The target is a zinc finger CGNR domain-containing protein from Actinomycetes, possibly a single domain of it: MPTITTRTDQEASVPAPAAALVDLLNSRAYAIHADKLDNPELVTDLLRPFGQEDGEPSPRRLDLVRALRADLMDLVAAGDPADAAQDWAAFTGRTSSVTFQQDFSTPGHVRLRQVSGDPVVGGITLDVAALVTAGTWSRLRICANDVCRRVFYDTTRSRTRRWHSYEICGNRNNVAAYRARTARSSATPDAQH

The starting design is a minibinder of 94 residues: SVLEELRAIFREIQRHPYGPAGERAMDELRGMLYEQIDGLEQAIRERTRQVAAAQAAGDTERAARLQAELRALETAYEQFNGLMGQLIDFKRSL

Here is the predicted structure of the unmutated complex.
Amino acid sequence: MPTITTRTDQEASVPAPAAALVDLLNSRAYAIHADKLDNPELVTDLLRPFGQEDGEPSPRRLDLVRALRADLMDLVAAGDPADAAQDWAAFTGRTSSVTFQQDFSTPGHVRLRQVSGDPVVGGITLDVAALVTAGTWSRLRICANDVCRRVFYDTTRSRTRRWHSYEICGNRNNVAAYRARTARSSATPDAQH
Amino acid sequence: SVLEELRAIFREIQRHPYGPAGERAMDELRGMLYEQIDGLEQAIRERTRQVAAAQAAGDTERAARLQAELRALETAYEQFNGLMGQLIDFKRSL
């Protein structure tokens, strides 16, 4: 029988690579949210899951991360990688500056040791690779509420979640759909009455 | 402000969250938050369309004023959503 802690219950369904990528994608400017990569008080902690050391990231690194984040937003919007081959081929070119060597020195494991390129870009790239390899990239989604547009990781078994929070974002869409059905019924009654 | 009133209601609920009275108070607060959030979403959508129209017309002064209004609405939207999230999390913790 599985033992469940409060933290395990909430986080067991969102892998660490996905949580880090969600935070990176939501660091972009959208709606009211300013770009967190522009905030010196936030940027180091935001990039730490990808290997950012203490101290402020260089302007060069931030330029690379901004470009990569934009590419990743396009890949999230594209959905299943199988349906977006050209976008993923372009992503391969955009990440060509980071290279990796397999490392079997830890028994029972293989690691990809970075050989070239910016360590933070490499960390982001490895997290993307982890989700693609696991077949879970398409679980990264943009909230269907067009005012919200927050990125989330869909933990549902059927992969059908449309909103980052049904209670905050989804319930109002159901009200709008109801109003639209009611308006159509009033304006154009079905002849089969 | 309406936001501060709802925050005060949430603080009172946190002092006395249990039983049927606590559940009714949380349901009532959730309903008030939904009403504010829904109104803000409608206003944000309208202002977003107006900003786009002013930009397309080259009316930079009007676009800037509408953008300031839009940012104010979005700030309020995020504050009410933040409180809704706190209520949801608090209810789950019980």

All structures and binding effects described here are computed predictions, not experimental findings.

The binder rests on the target with two helices. On helix 2, E41 and R45 form salt bridges with target R172 and D146, respectively, and join I44 around target V147. Helix 3 also covers V147, and stretches from the target's A31–H33 loop to its helical residues E167 and I168. Each round mutates the parent, meaning the best binder so far.

Binder R71 grazes target I32, while E74 lies against target A31 and I32. What comes of R to Y at position 71 with E to L at position 74?

Result: The variant is predicted to bind more tightly and becomes the parent. Y71 rests on target I32, and L74 keeps the A31 contact. Less polar side chains probably suit this hydrophobic patch, though neither mutation is tested alone.

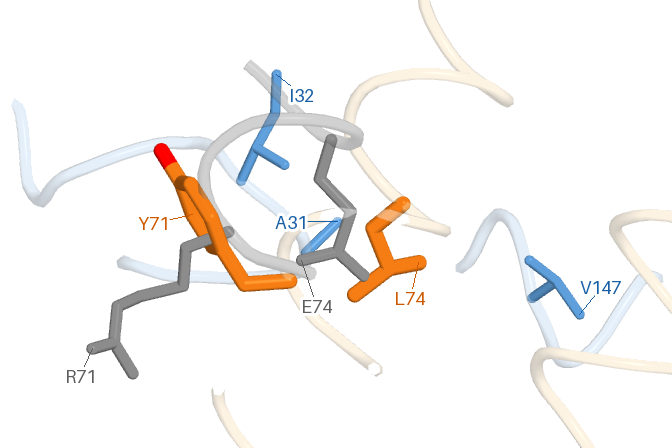
Positions 71 (R to Y) and 74 (E to L) near target A31, I32 and V147, with old side chains gray, new ones orange and target residues blue. The close-ups each come from a single predicted structure, whose polar contacts are dashed; the discussion ignores those that don't recur across predictions.

Binder Y71 and Y77 touch target I32 and V147, respectively. How do Y to V at position 71 and Y to I at position 77 fare?

Result: The pair is predicted to destabilize the complex greatly, and no reliable pose emerges. The shorter, branched side chains may fail to reach what the rings cover.

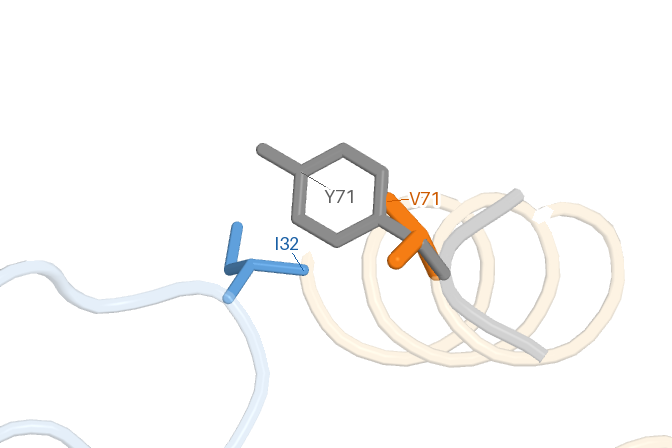
Y to V at position 71, overlaid on the parent's pose beside target I32.

Besides their salt bridges, binder E41 and R45 both touch target V147, and E41 hydrogen-bonds to target N145. What follows from E to H at position 41 and R to G at position 45?

Result: This design is predicted to bind more weakly, and its placement is uncertain. Losing both charge pairs is a plausible cause.

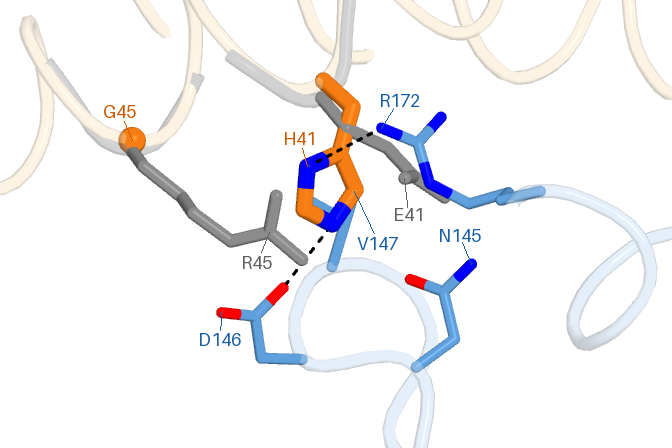
Positions 41 (E to H) and 45 (R to G) with target N145, D146, V147 and R172.

In the parent, D27 only brushes target R181, as M84 does target I168. What about D to H at position 27 with M to I at position 84?

Result: The mutations are predicted to destabilize the complex. There is no dependable pose, and such faint original contacts do not explain the loss.

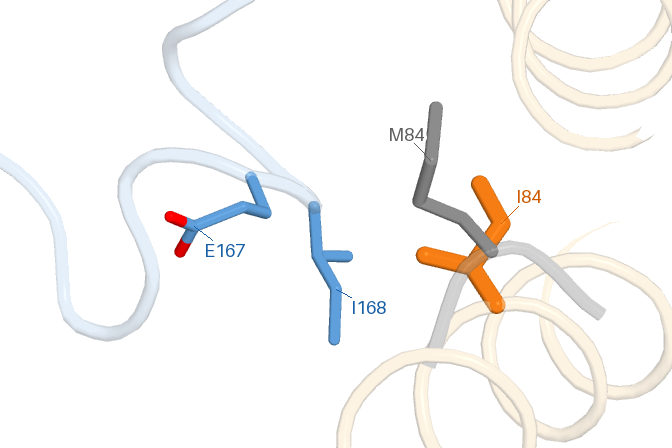
M to I at position 84 near target E167 and I168.

Binder E78 leans on target I32. What does E to F at position 78 do?

Result: Predicted binding is about the same, so the parent stays. F78 touches both target A31 and I32, showing that an added contact need not bring a gain.

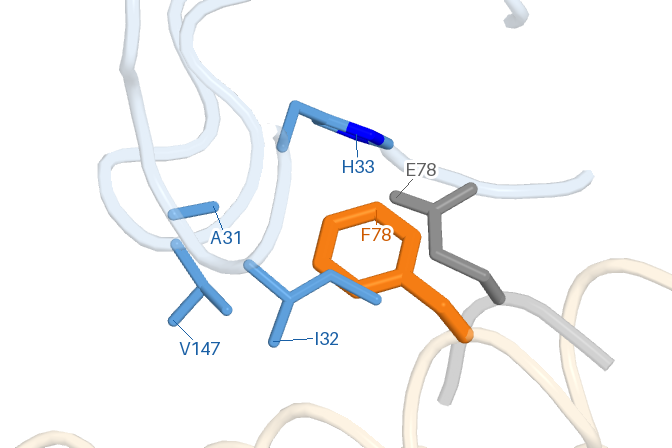
E to F at position 78 beside target A31, I32 and H33.

Binder Y77 sits against target V147. How does the complex respond to Y to W at position 77?

Result: Tryptophan is predicted to stabilize the complex and is carried forward. It reaches target C148 as well as V147, so its broader ring probably covers this nonpolar loop surface more fully. Nearby, binder T75 gains contact with target I32, and E78 hydrogen-bonds to target H33.

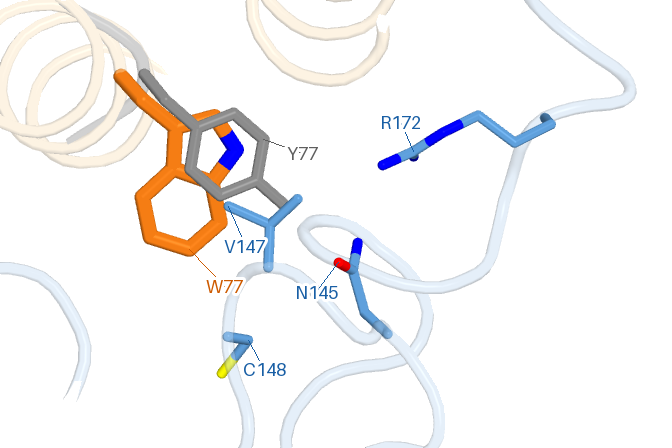
Y to W at position 77 among target N145, V147, C148 and R172.

Binder E41 pairs with target R172, and Y71 covers target I32. What happens with E to K at position 41 and Y to E at position 71?

Result: The variant is predicted to bind far more weakly and cannot be placed with confidence. Lysine may repel target R172, and glutamate may suit the hydrophobic I32 poorly.

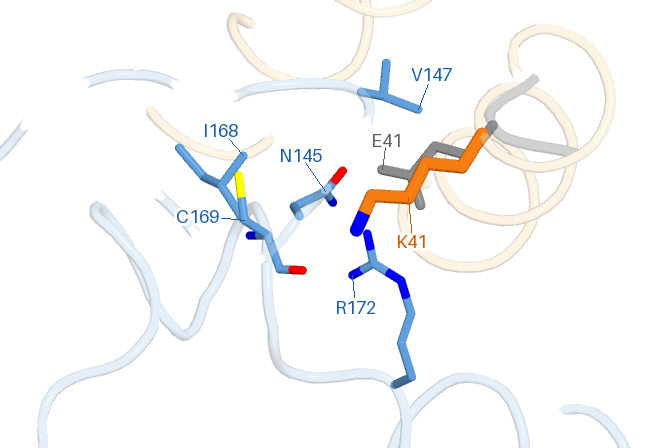
E to K at position 41, overlaid on the parent's pose near target N145, V147 and R172.

Binder I44 contacts target V147. What is the effect of I to V at position 44?

Result: Predicted binding hardly changes, and the parent keeps isoleucine. Valine still reaches target V147, which suggests that a slightly smaller hydrophobic group suffices.

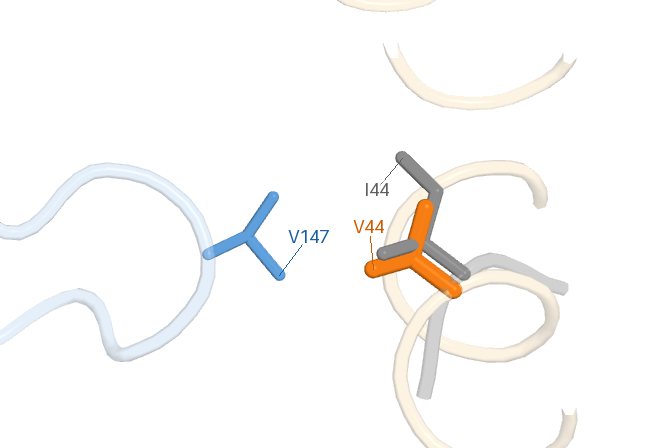
I to V at position 44 next to target V147.

In this parent, E35 forms a salt bridge with target R179, and Y71 lies on target I32. Where do E to Q at position 35 and Y to W at position 71 lead?

Result: Together they are predicted to destabilize the complex. W71 still meets target I32, but Q35 only skims target Y178 and R179. The lost salt bridge may be responsible, though this round cannot separate the mutations.

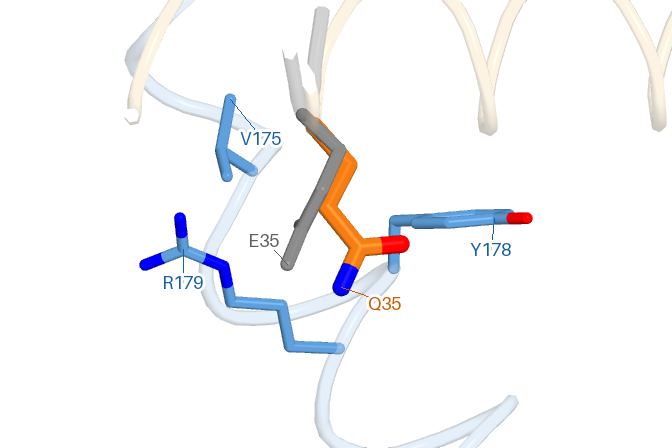
E to Q at position 35 with target V175, Y178 and R179.

What if E to Q at position 35, the partner of target R179, comes alone?

Result: Again the design is predicted to bind more weakly, with Q35 making only glancing contact. Glutamine has nearly the shape of glutamate, so the negative charge is probably what matters.

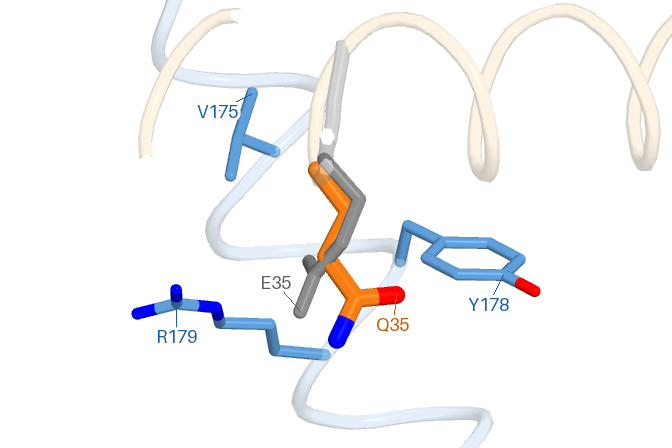
E to Q at position 35 beside target V175, Y178 and R179.

Binder E41 engages target N145, V147 and R172. How does E to H at position 41 fare by itself?

Result: This single mutation is predicted to destabilize the complex severely, leaving no trustworthy pose. A mostly neutral histidine presumably cannot replace a carboxylate that both accepts a hydrogen bond and pairs with arginine.

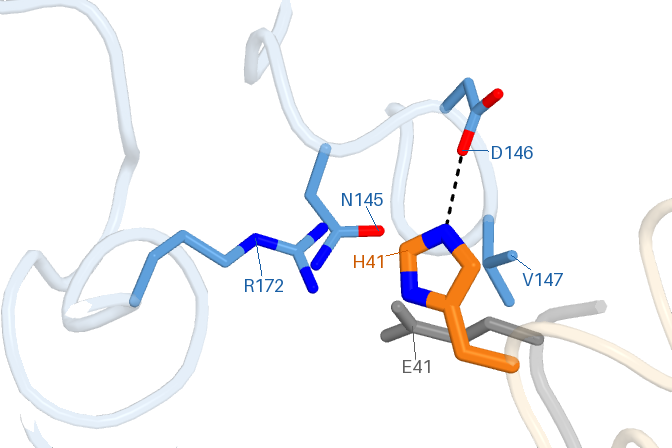
E to H at position 41 among target N145, D146, V147 and R172.

Binder D38 also makes a salt bridge with target R179. What comes of D to W at position 38?

Result: The binder is predicted to bind much more weakly. Its pose shifts, W38 merely grazes target V175, and binder Y71 and T75 leave target I32. Both the missing charge and the added bulk could contribute.

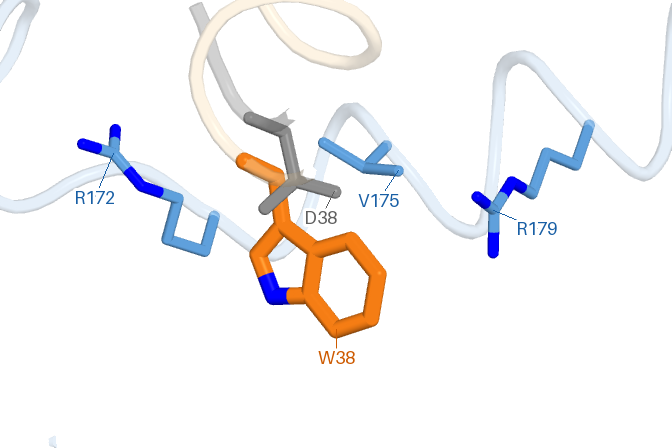
D to W at position 38 near target R172, V175 and R179.

Binder R45 pairs with target D146 and touches V147, while binder L74 meets target A31. What do R to W at position 45 and L to W at position 74 bring?

Result: They are predicted to destabilize the complex strongly. W45 stays against target D146 and V147 without the salt bridge, and W74 spreads over target Y30, A31, I32 and V147. The lost charge pair, or crowding by the large rings, may outweigh the wider contact.

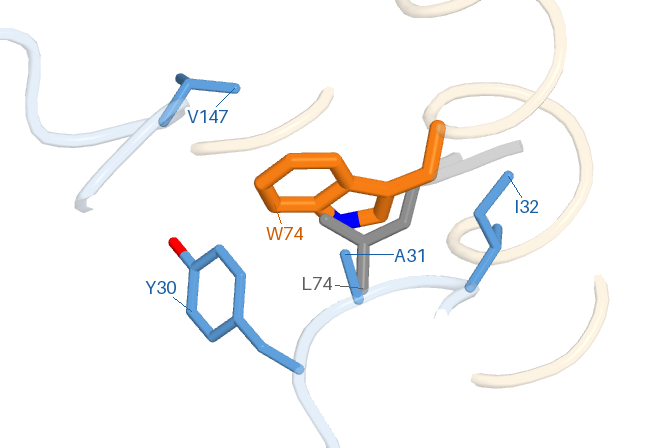
L to W at position 74 with target Y30, A31, I32 and V147.

Binder T75 touches target I32, and N81 touches target I168. What about T to Y at position 75 with N to T at position 81?

Result: This variant is predicted to bind far more tightly and becomes the parent. Both positions keep their partners, and binder I88 gains contact with target I168. Tyrosine may cover more of I32, and threonine's methyl group may suit I168 better than an amide does, but the credit belongs to the pair.

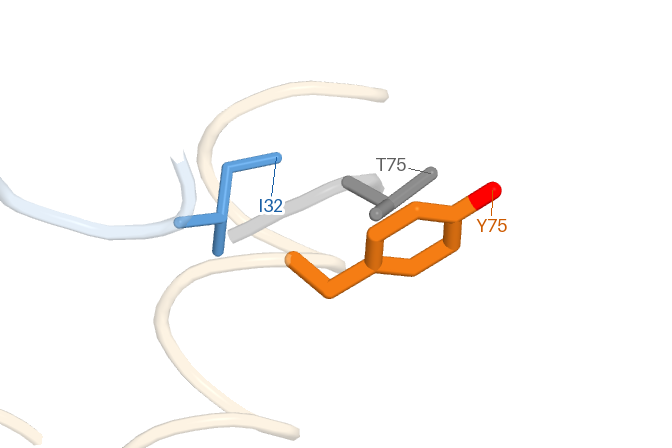
T to Y at position 75 beside target I32.

Binder I88 rests on target E167 and I168, whereas R92 has no lasting target contact. How do I to V at position 88 and R to L at position 92 compare?

Result: Predicted binding is essentially unchanged, and the parent stays. V88 keeps only target E167, and L92 finds no steady partner. Polar contacts gained from binder Y34 to target E167 and from binder E35 to target R179 may offset the lost packing.

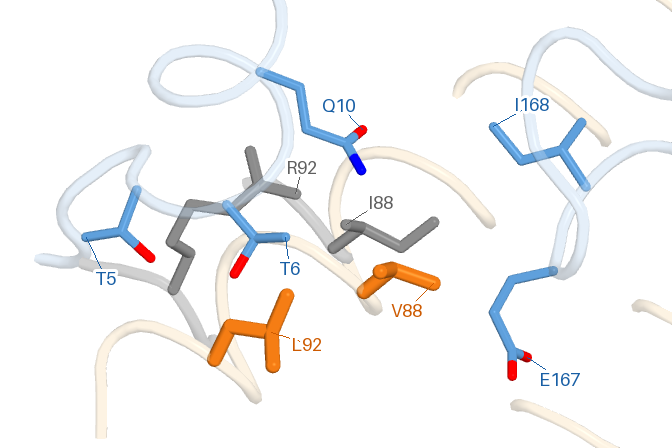
Positions 88 (I to V) and 92 (R to L) with target T5, T6, Q10, E167 and I168.

Binder Y34 hydrogen-bonds to the backbone of target E167 and lies against target N174 and V175, while E41 pairs with target R172. What follows from Y to N at position 34 and E to R at position 41?

Result: The design is predicted to bind far more weakly, in a shifted pose. N34 hydrogen-bonds to target R172 and R41 pairs with target D146, but binder D38 loses target V175 and R179. The new polar links apparently cannot make up for the original network.

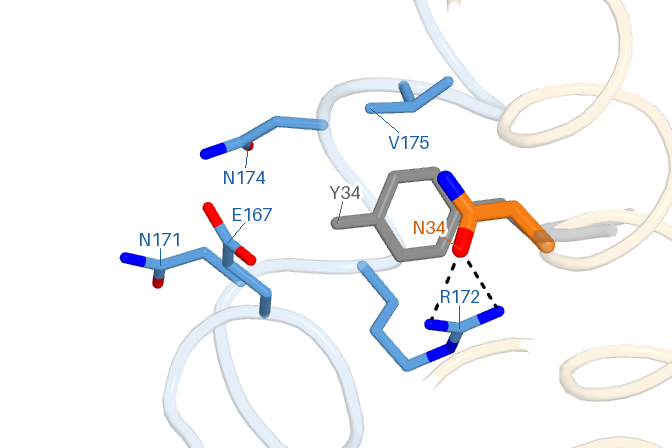
Y to N at position 34 among target E167, N171, R172, N174 and V175.

The best design overall comes from round 14 and carries Y71, L74, Y75, W77 and T81. It has a confidently modelled interface and is predicted to bind far more tightly than the start: SVLEELRAIFREIQRHPYGPAGERAMDELRGMLYEQIDGLEQAIRERTRQVAAAQAAGDTERAARLQAELYALLYAWEQFTGLMGQLIDFKRSL

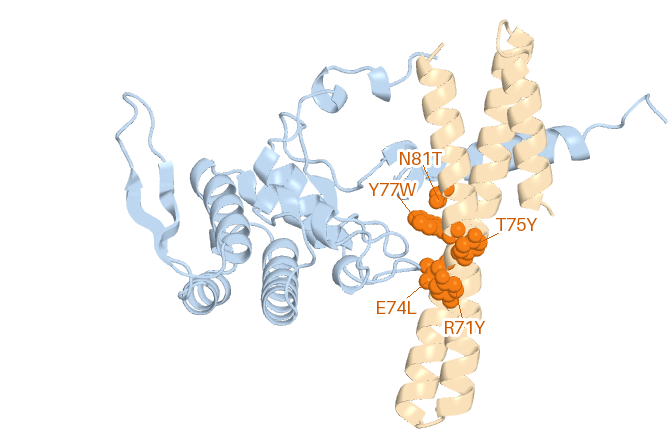
The whole final complex, with the target pale blue, the binder pale orange and side chains that differ from the start as orange spheres.

For this target, the predictions favor matched charges on binder helix 2: glutamate at 41 for target N145 and R172, and acidic residues at 35 and 38 near target R179. Single mutations support all three. Binder R45, facing target D146, and Y34, at the backbone of target E167, also seem worth keeping, although they are tested only in pairs.

On helix 3, the predictions favor nonpolar packing: tyrosines at 71 and 75 on target I32, leucine at 74 on target A31, tryptophan at 77 across target V147, C148 and C169, and threonine at 81 alongside M84 on target I168. Of these gains, only that of W77 is isolated. Binder positions 44, 78, 88 and 92 tolerate the substitutions tried. The predictions argue against removing or reversing the interface charges of helix 2, shrinking the rings at 71 and 77 together, and trading a salt bridge for bulk.